The target is a 2Fe-2S ferredoxin-type domain-containing protein from Betaproteobacteria.

Target sequence: MSETAPQPVFRVTLLPGGETFDCAADQPLMLAGLAAGVALPWSCRNGTCRTCISQLLQGRIEHNIPWPGLSAEEKAQGWVLPCVACPRSDVTLQCV

Starting nanobody, numbered sequentially along the chain: QVQLVESGGGLVQAGGSLRLSCAASGFSSSISRSGWYRQAPGKQRELVAAIFVRDITYYGDSVKGRFTISRGNAKNTVYLQMNSLSVEDTAVYYCARYDGPYVGLLNAEAVEYWGQGTQVTVSS

Backbone model:
């Protein structure tokens, strides 16, 4: 018999539009937004093209690839790539 | 040593205005993400406003339209213009800075540097 804890589900808020959707901890933010029917400005799926770059205002994320297309400076400035970023809490992003 | 120093607090009548300043010292680079928190007696510290890169701003619901966060020309100073103050705004106001990856500034637990606070008291 195996026991599996449910994956946490977090609320995501996109600004300035104010759209919200739920995202499981093991799911990239962009995919959850698309599945919820949210109109997203993002088209990148592999974390290298940077069209999905967004400012993390609230919450924690982890990228699910070892080399997201962000410089060390961009990471320190709070930039994230929602196409490969998974939530670790409720998250608020500013779309650019 | 890295320090954040708040100033501009004081006593003001309801309906009045104050401008808080946060000066950073001991940093070798510009502050890219900064915020203001406040703590009223007996309450938890709460976010008031934050400013991010490209001048993206965020405001707590209770202060939207009344408070404005901005940067100074030197980029090592952050301001909070507080208008239409009410008694509920009475608190110690703290400047906050965070430059770590993958955590938003709005999370108080992730704040790397705090100022010592400046008291704002609004009298009716």
């Amino acid at each position: 018999m195996s026991e599996t804890a449910p994956q946490p589900v977090f609320r995501v808020t996109l600004l300035p539009g104010g759209e919200t959707f739920d995202c499981a901890a093991d799911q990239p933010l962009m995919l959850a937004g698309l599945a919820a029917g949210v109109a997203l400005p993002w088209s990148c799926r592999n974390g290298t093209c940077r069209t999905c770059i967004s400012q993390l205002l609230q919450g924690r994320i982890e990228h699910n690839i070892p080399w997201p297309g962000l410089s060390a400076e961009e990471k320190a400035q709070g930039w994230v790539l929602p196409c490969v970023a998974c939530p670790r809490s409720d998250v608020t992003l500013q779309c650019v | 040593q890295v320090q954040l120093v708040e100033s501009g607090g004081g006593l003001v009548q309801a309906g009045g205005s104050l401008r808080l300043s946060c000066a950073a010292s001991g940093f070798s680079s510009s502050i890219s993400r900064s915020g203001w928190y406040r703590q009223a007696p007996g309450k938890q510290r709460e976010l008031v406003a934050a400013i991010f890169v490209r001048d993206i701003t965020y405001y707590g619901d209770s202060v939207k339209g009344r408070f404005t966060i901005s940067r100074g020309n030197a980029k090592n100073t952050v301001y909070l213009q507080m208008n239409s103050l009410s008694v509920e705004d009475t608190a110690v106001y703290y400047c906050a800075r965070y430059d770590g990856p993958y955590v938003g500034l709005l999370n108080a637990e992730a704040v790397e540097y705090w100022g010592q606070g400046t008291q704002v008291t609004v009298s009716s």

All structures and effects on binding here are a prediction model's estimates, presumably sensible but never measured.

The first trial, F52P in the binder's CDR2, was predicted to diminish binding. Phe52 had rested against the target's Gln55 and Leu57, and with proline the model could not place the binder reliably. Proline lacks the broad aromatic face and restricts the backbone, either of which may have hurt.

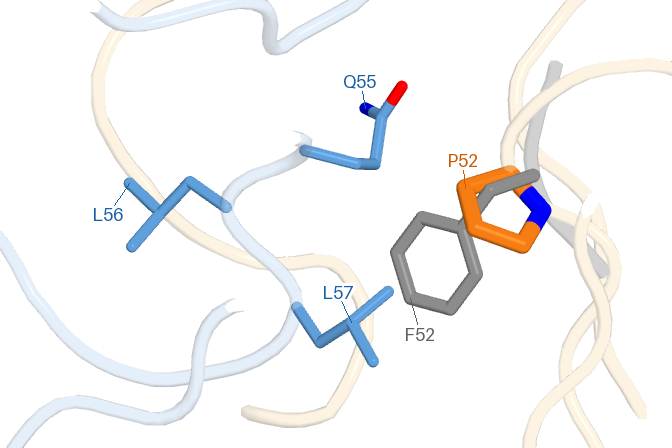
F52P near target Gln55, Leu56 and Leu57, with the old side chain in gray, the new one in orange and target residues in blue. These views use one predicted model apiece and draw its polar contacts as dashes; a bond that most other predictions lack is treated as absent in the text.

I56T, also in CDR2, ranked lower than the starting design. The binder's Ile56 had touched target Gln55 and Gln94, whereas the variant's position on the target was uncertain. Threonine keeps isoleucine's branched shape but is smaller and more polar, so it probably covered these side chains less well.

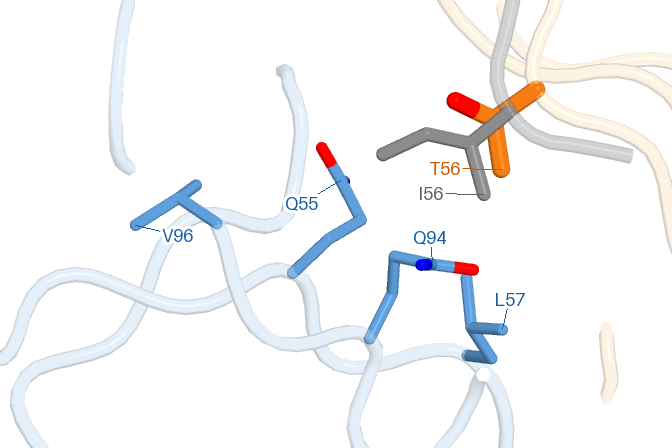
I56T beside target Gln55, Leu57, Gln94 and Val96.

With Y102P in CDR3, predicted affinity was far lower. Tyr102 had made a backbone hydrogen bond to target Ile61 and lain against Ile61, His63 and Lys75. No dependable complex emerged for the variant. Proline has neither an aromatic ring nor an amide hydrogen, so it could have disrupted both kinds of contact.

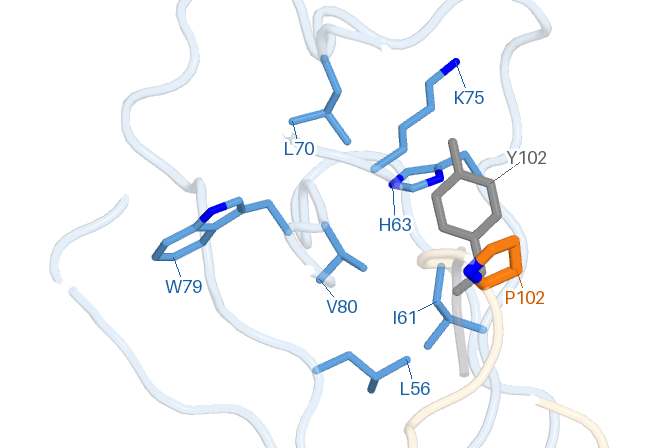
Y102P among target residues including Ile61, His63 and Lys75.

The G104L change made the nanobody much less likely to bind, by the model. Its Gly104 had been hydrogen-bonded to target Gly59, backbone to backbone. The leucine variant could not be positioned with confidence, possibly because such a close approach leaves no room for a bulky side chain.

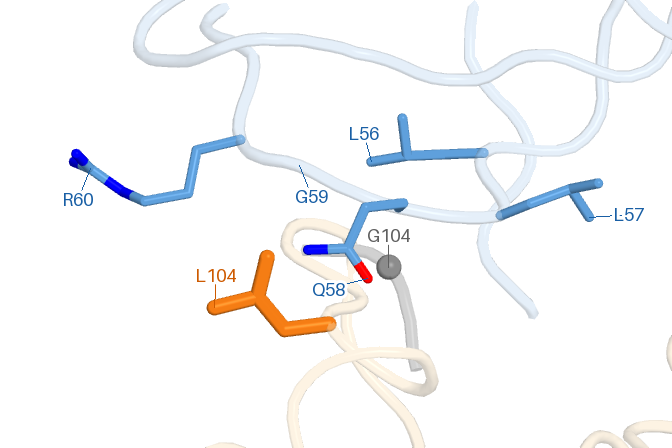
G104L alongside the target stretch from Leu56 to Arg60.

Predicted binding was reduced by I56L. Isoleucine's contacts with target Gln55 and Gln94 gave way to an uncertain arrangement of the two proteins. Leucine matches isoleucine in size and is similarly hydrophobic, which suggests that shape matters here too.

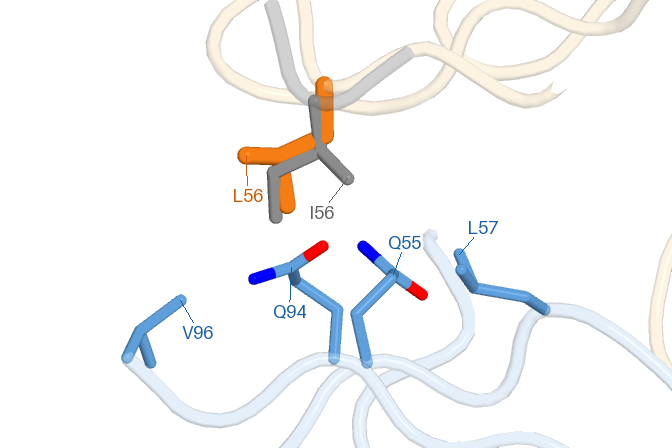
I56L with target Gln55, Leu57, Gln94 and Val96.

A110D, in CDR3, was predicted to boost binding. Ala110 had made no lasting contact with the target, but Asp110 formed a salt bridge with target Arg60. Nearby, the binder's Asn107 gained contact with target Gln58 and lost its hydrogen bond to the Gly59 backbone. Pairing a carboxylate with the positive arginine was the likeliest source of the gain, and this variant became the best design so far.

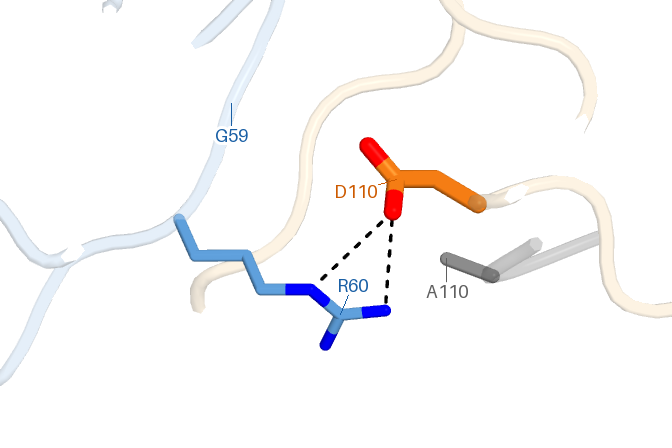
A110D next to target Gly59 and Arg60.

At the same position, D110S ranked lower than the best design so far. Where aspartate had formed a salt bridge, serine only grazed target Arg60. A short, neutral polar group apparently could not stand in for a negative charge, and Asp110 stayed.

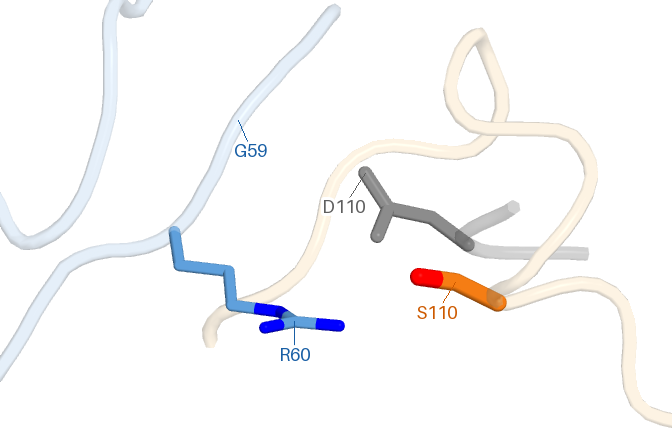
D110S near target Gly59 and Arg60.

Predicted binding improved with V53A in CDR2. Val53 had touched target Gln77 and Trp79, while alanine kept only the tryptophan contact. The lost contact does not itself explain the gain, though a smaller side chain may have let the loop settle more comfortably. The change was carried forward with A110D.

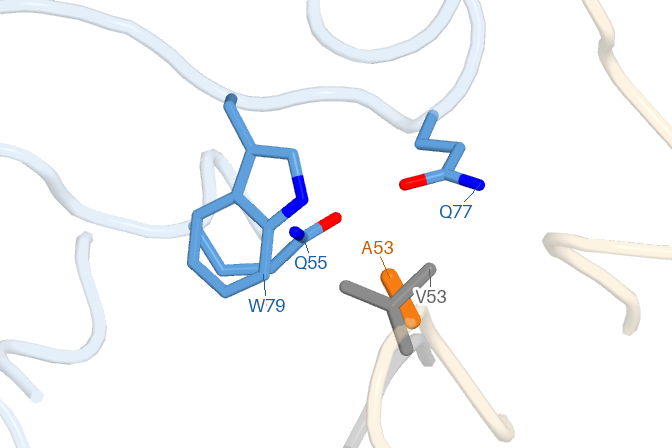
V53A beside target Gln55, Gln77 and Trp79.

The next trial, R33F in CDR1, gave a much lower predicted affinity. Arg33 had donated a hydrogen bond to the backbone of target Ala76 and lain along Gln77 and Gly78. With phenylalanine, the model found no convincing fit. Its rigid, nonpolar ring cannot donate that bond and probably suits the exposed backbone poorly.

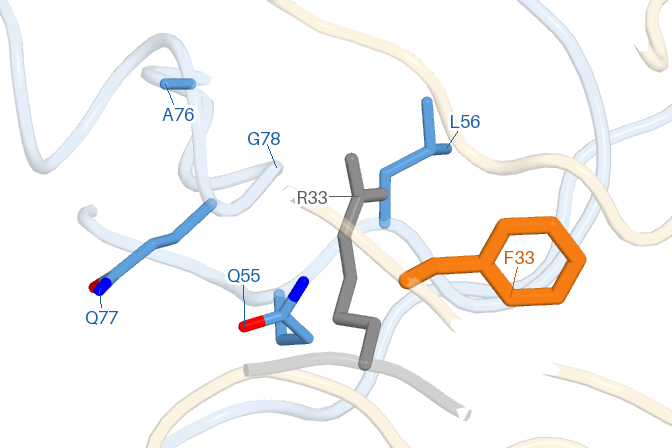
R33F with target residues including Ala76, Gln77 and Gly78.

G104A was predicted to diminish binding sharply. Alanine kept the backbone hydrogen bond to target Gly59 and added contacts with Leu56, Leu57 and Gln58, but the binder's neighboring Leu105 lost its backbone bond to target Leu57. Even a methyl group seems enough to push the paired chains apart, so added contacts can signal crowding.

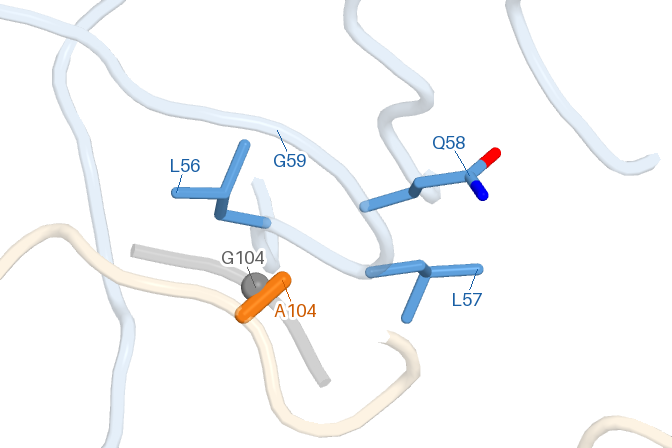
G104A alongside target Leu56, Leu57, Gln58 and Gly59.

The G104T variant ranked far lower than the best design so far. Glycine had paired with target Gly59, while threonine left the binding arrangement unresolved. Together with the leucine and alanine trials, this suggests that the position needs glycine's small size, its backbone freedom, or both.

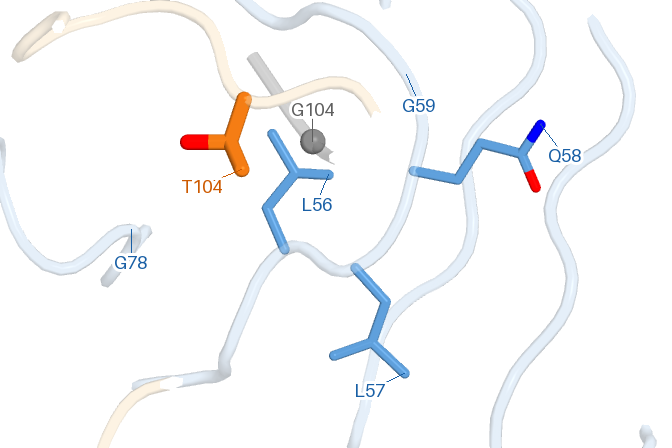
G104T near target Leu56 to Gly59 and Gly78.

By the model, the nanobody carrying F52Q was far less likely to bind. The ring that had covered target Gln55 and Leu57 was gone, and no trustworthy complex was obtained. Glutamine does not constrain the backbone as proline does, so losing the hydrophobic ring is the simplest explanation common to both changes.

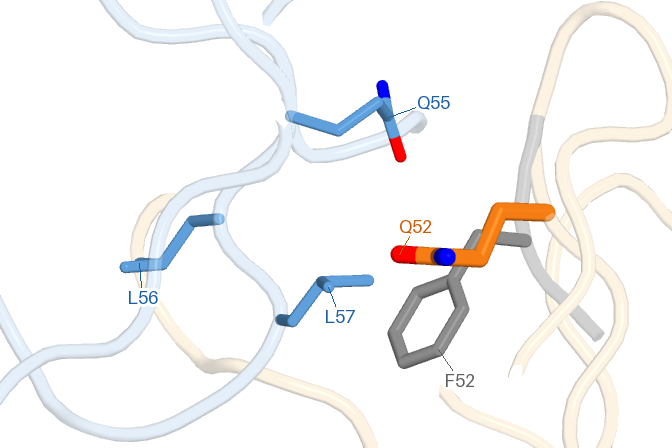
F52Q beside target Gln55, Leu56 and Leu57.

N107S, in CDR3, reduced predicted binding. In the best design so far, Asn107 both touched target Gln58 and made a hydrogen bond to it, whereas serine held no consistent contact. Its shorter side chain probably could not span the gap that the amide had bridged.

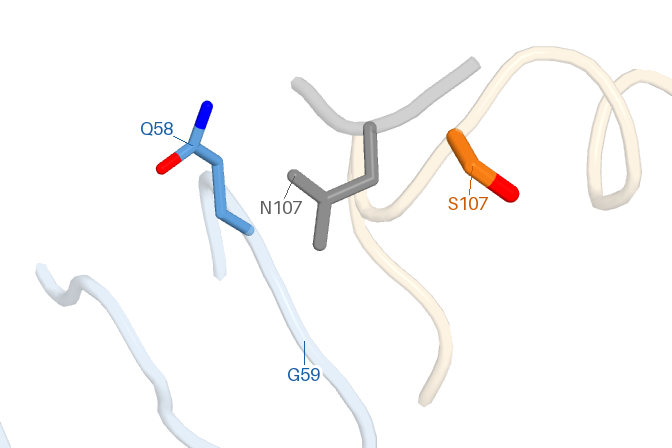
N107S next to target Gln58 and Gly59.

Predicted affinity was much lower after L106Y. The binder's Leu106 had formed a backbone hydrogen bond with target Leu57 and nestled against Leu57 and Gln58. Tyrosine lost these interactions and met target Gly59 and Ser89 instead, suggesting that the larger ring did not fit and displaced the loop.

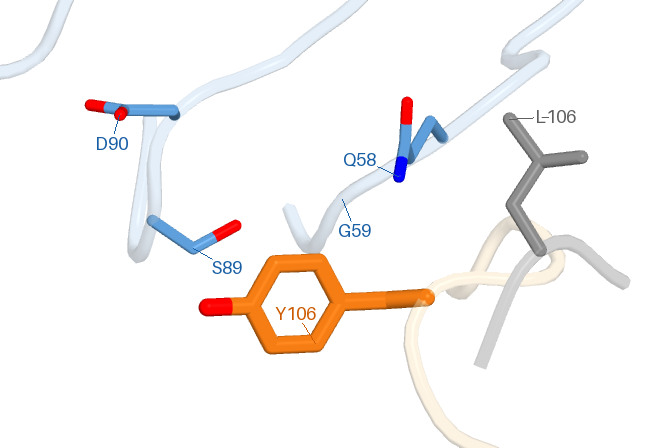
L106Y with target Gln58, Gly59, Ser89 and Asp90, the old binder overlaid on the new pose.

Another CDR3 change, P101N, ranked lower. Asparagine preserved proline's contact with target Lys75 and added a hydrogen bond to the backbone of Ala76, so the contacts do not account for the result. Proline's stiffness may have helped hold the loop in shape, a benefit that a new hydrogen bond need not repay.

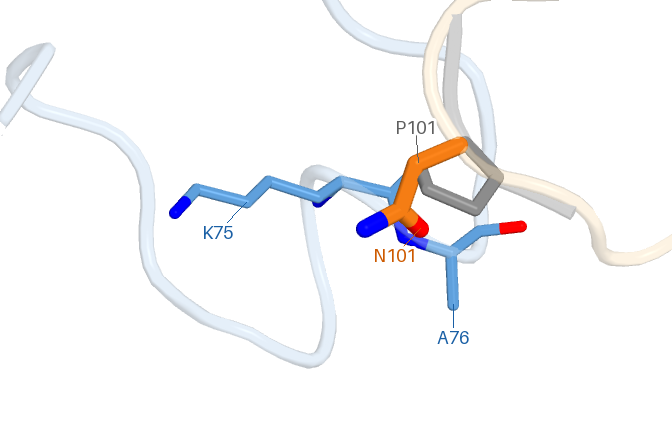
P101N near target Lys75 and Ala76.

The model judged the L105V variant less likely to bind. Both leucine and valine made the same backbone hydrogen bond with target Leu57, leaving no visible cause at the interface. Leucine might do more to support the binder's own loop.

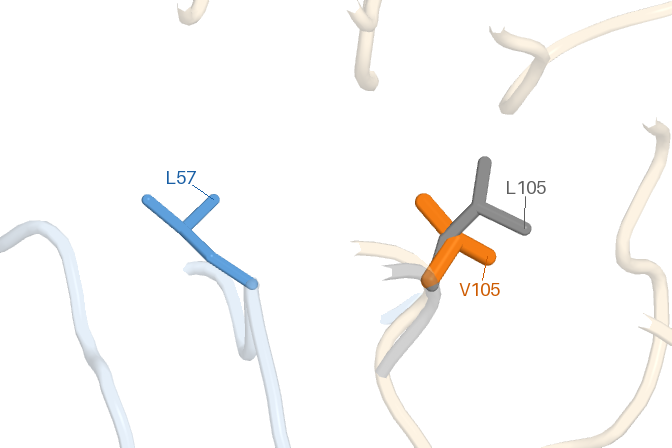
L105V beside target Leu57.

Y102Q was predicted to diminish binding. Glutamine retained the backbone bond and contact with target Ile61, but lost the contacts that tyrosine made in this design with His63, Lys75 and Val80. Because the backbone pairing survived, this trial points to a contribution from the broad aromatic side chain itself.

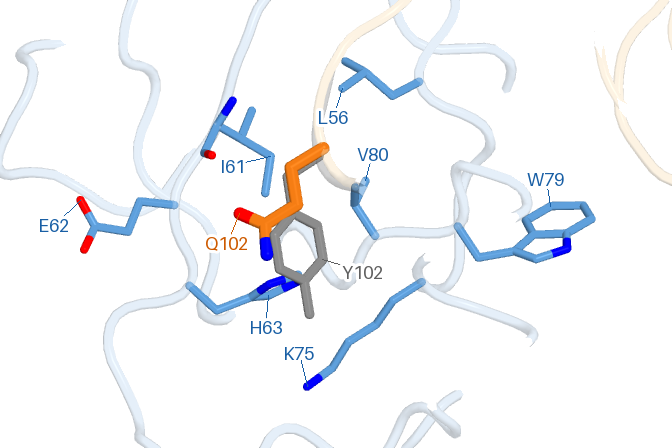
Y102Q among target residues including Ile61, His63, Lys75 and Val80.

With L106Q, predicted binding was reduced. Glutamine kept the backbone bond to target Leu57 and still touched Gln58, but no longer lay snugly against Leu57. A polar amide is presumably a poorer partner than leucine for that hydrophobic side chain.

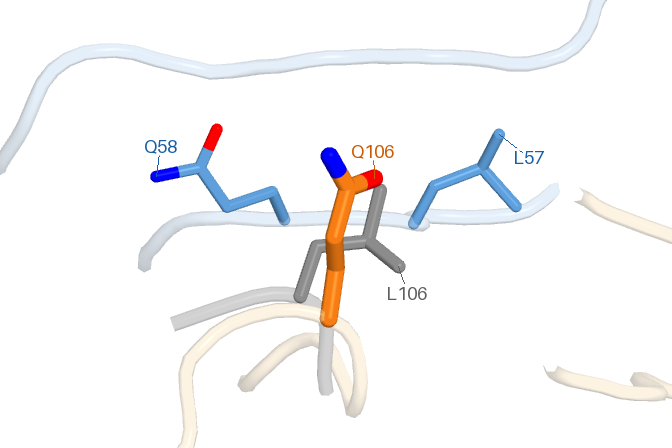
L106Q next to target Leu57 and Gln58.

Y98N, near the start of CDR3, ranked far higher and was kept. Neither tyrosine nor asparagine made a persistent contact with the target, so the interface offers no direct explanation. Replacing the bulky ring may have helped CDR3 adopt its binding shape.

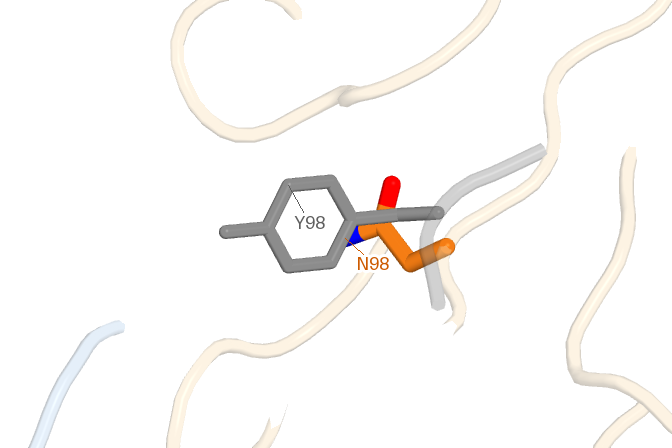
Y98N in the binder, with no target residue close enough to be drawn.

The best design overall combined V53A, Y98N and A110D. It ranked far higher than the start, and its interface was predicted with confidence.

Final sequence: QVQLVESGGGLVQAGGSLRLSCAASGFSSSISRSGWYRQAPGKQRELVAAIFARDITYYGDSVKGRFTISRGNAKNTVYLQMNSLSVEDTAVYYCARNDGPYVGLLNAEDVEYWGQGTQVTVSS

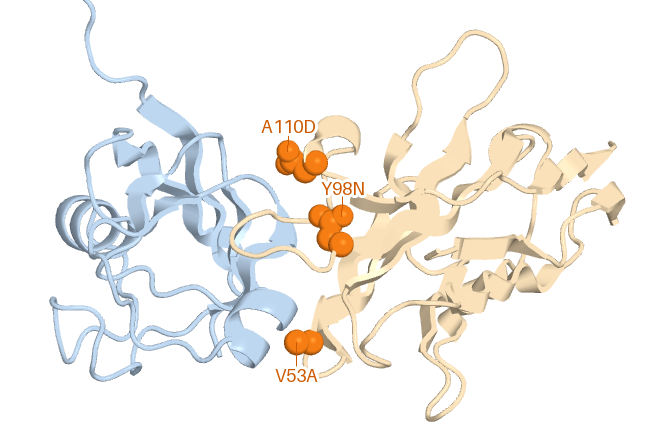
The whole final complex, with the target in pale blue, the binder in pale orange and side chains that differ from the start as orange spheres.

Against this target, the predictions favor a CDR3 that pairs its backbone with target Leu57, Gly59 and Ile61, using binder positions 102 and 104 to 106. That arrangement did best with aromatic Tyr102, glycine at 104, leucines at 105 and 106, and Pro101 leading into them. Alongside it, the model prefers the binder's Asn107 amide at target Gln58 and a negative charge at binder position 110 facing target Arg60.

In the other loops, the predictions favor Arg33 as a hydrogen bond donor to the target's Ala76 backbone, and hydrophobic Phe52 and Ile56 over the target patch of Gln55, Leu57 and Gln94. Smaller binder residues are preferred at position 53, where alanine meets target Trp79, and at position 98, where asparagine seems to act indirectly. The changes to avoid, by the model, are adding a side chain at 104, removing the aromatic rings at 52 and 102, and putting an aromatic ring in place of Arg33 or Leu106.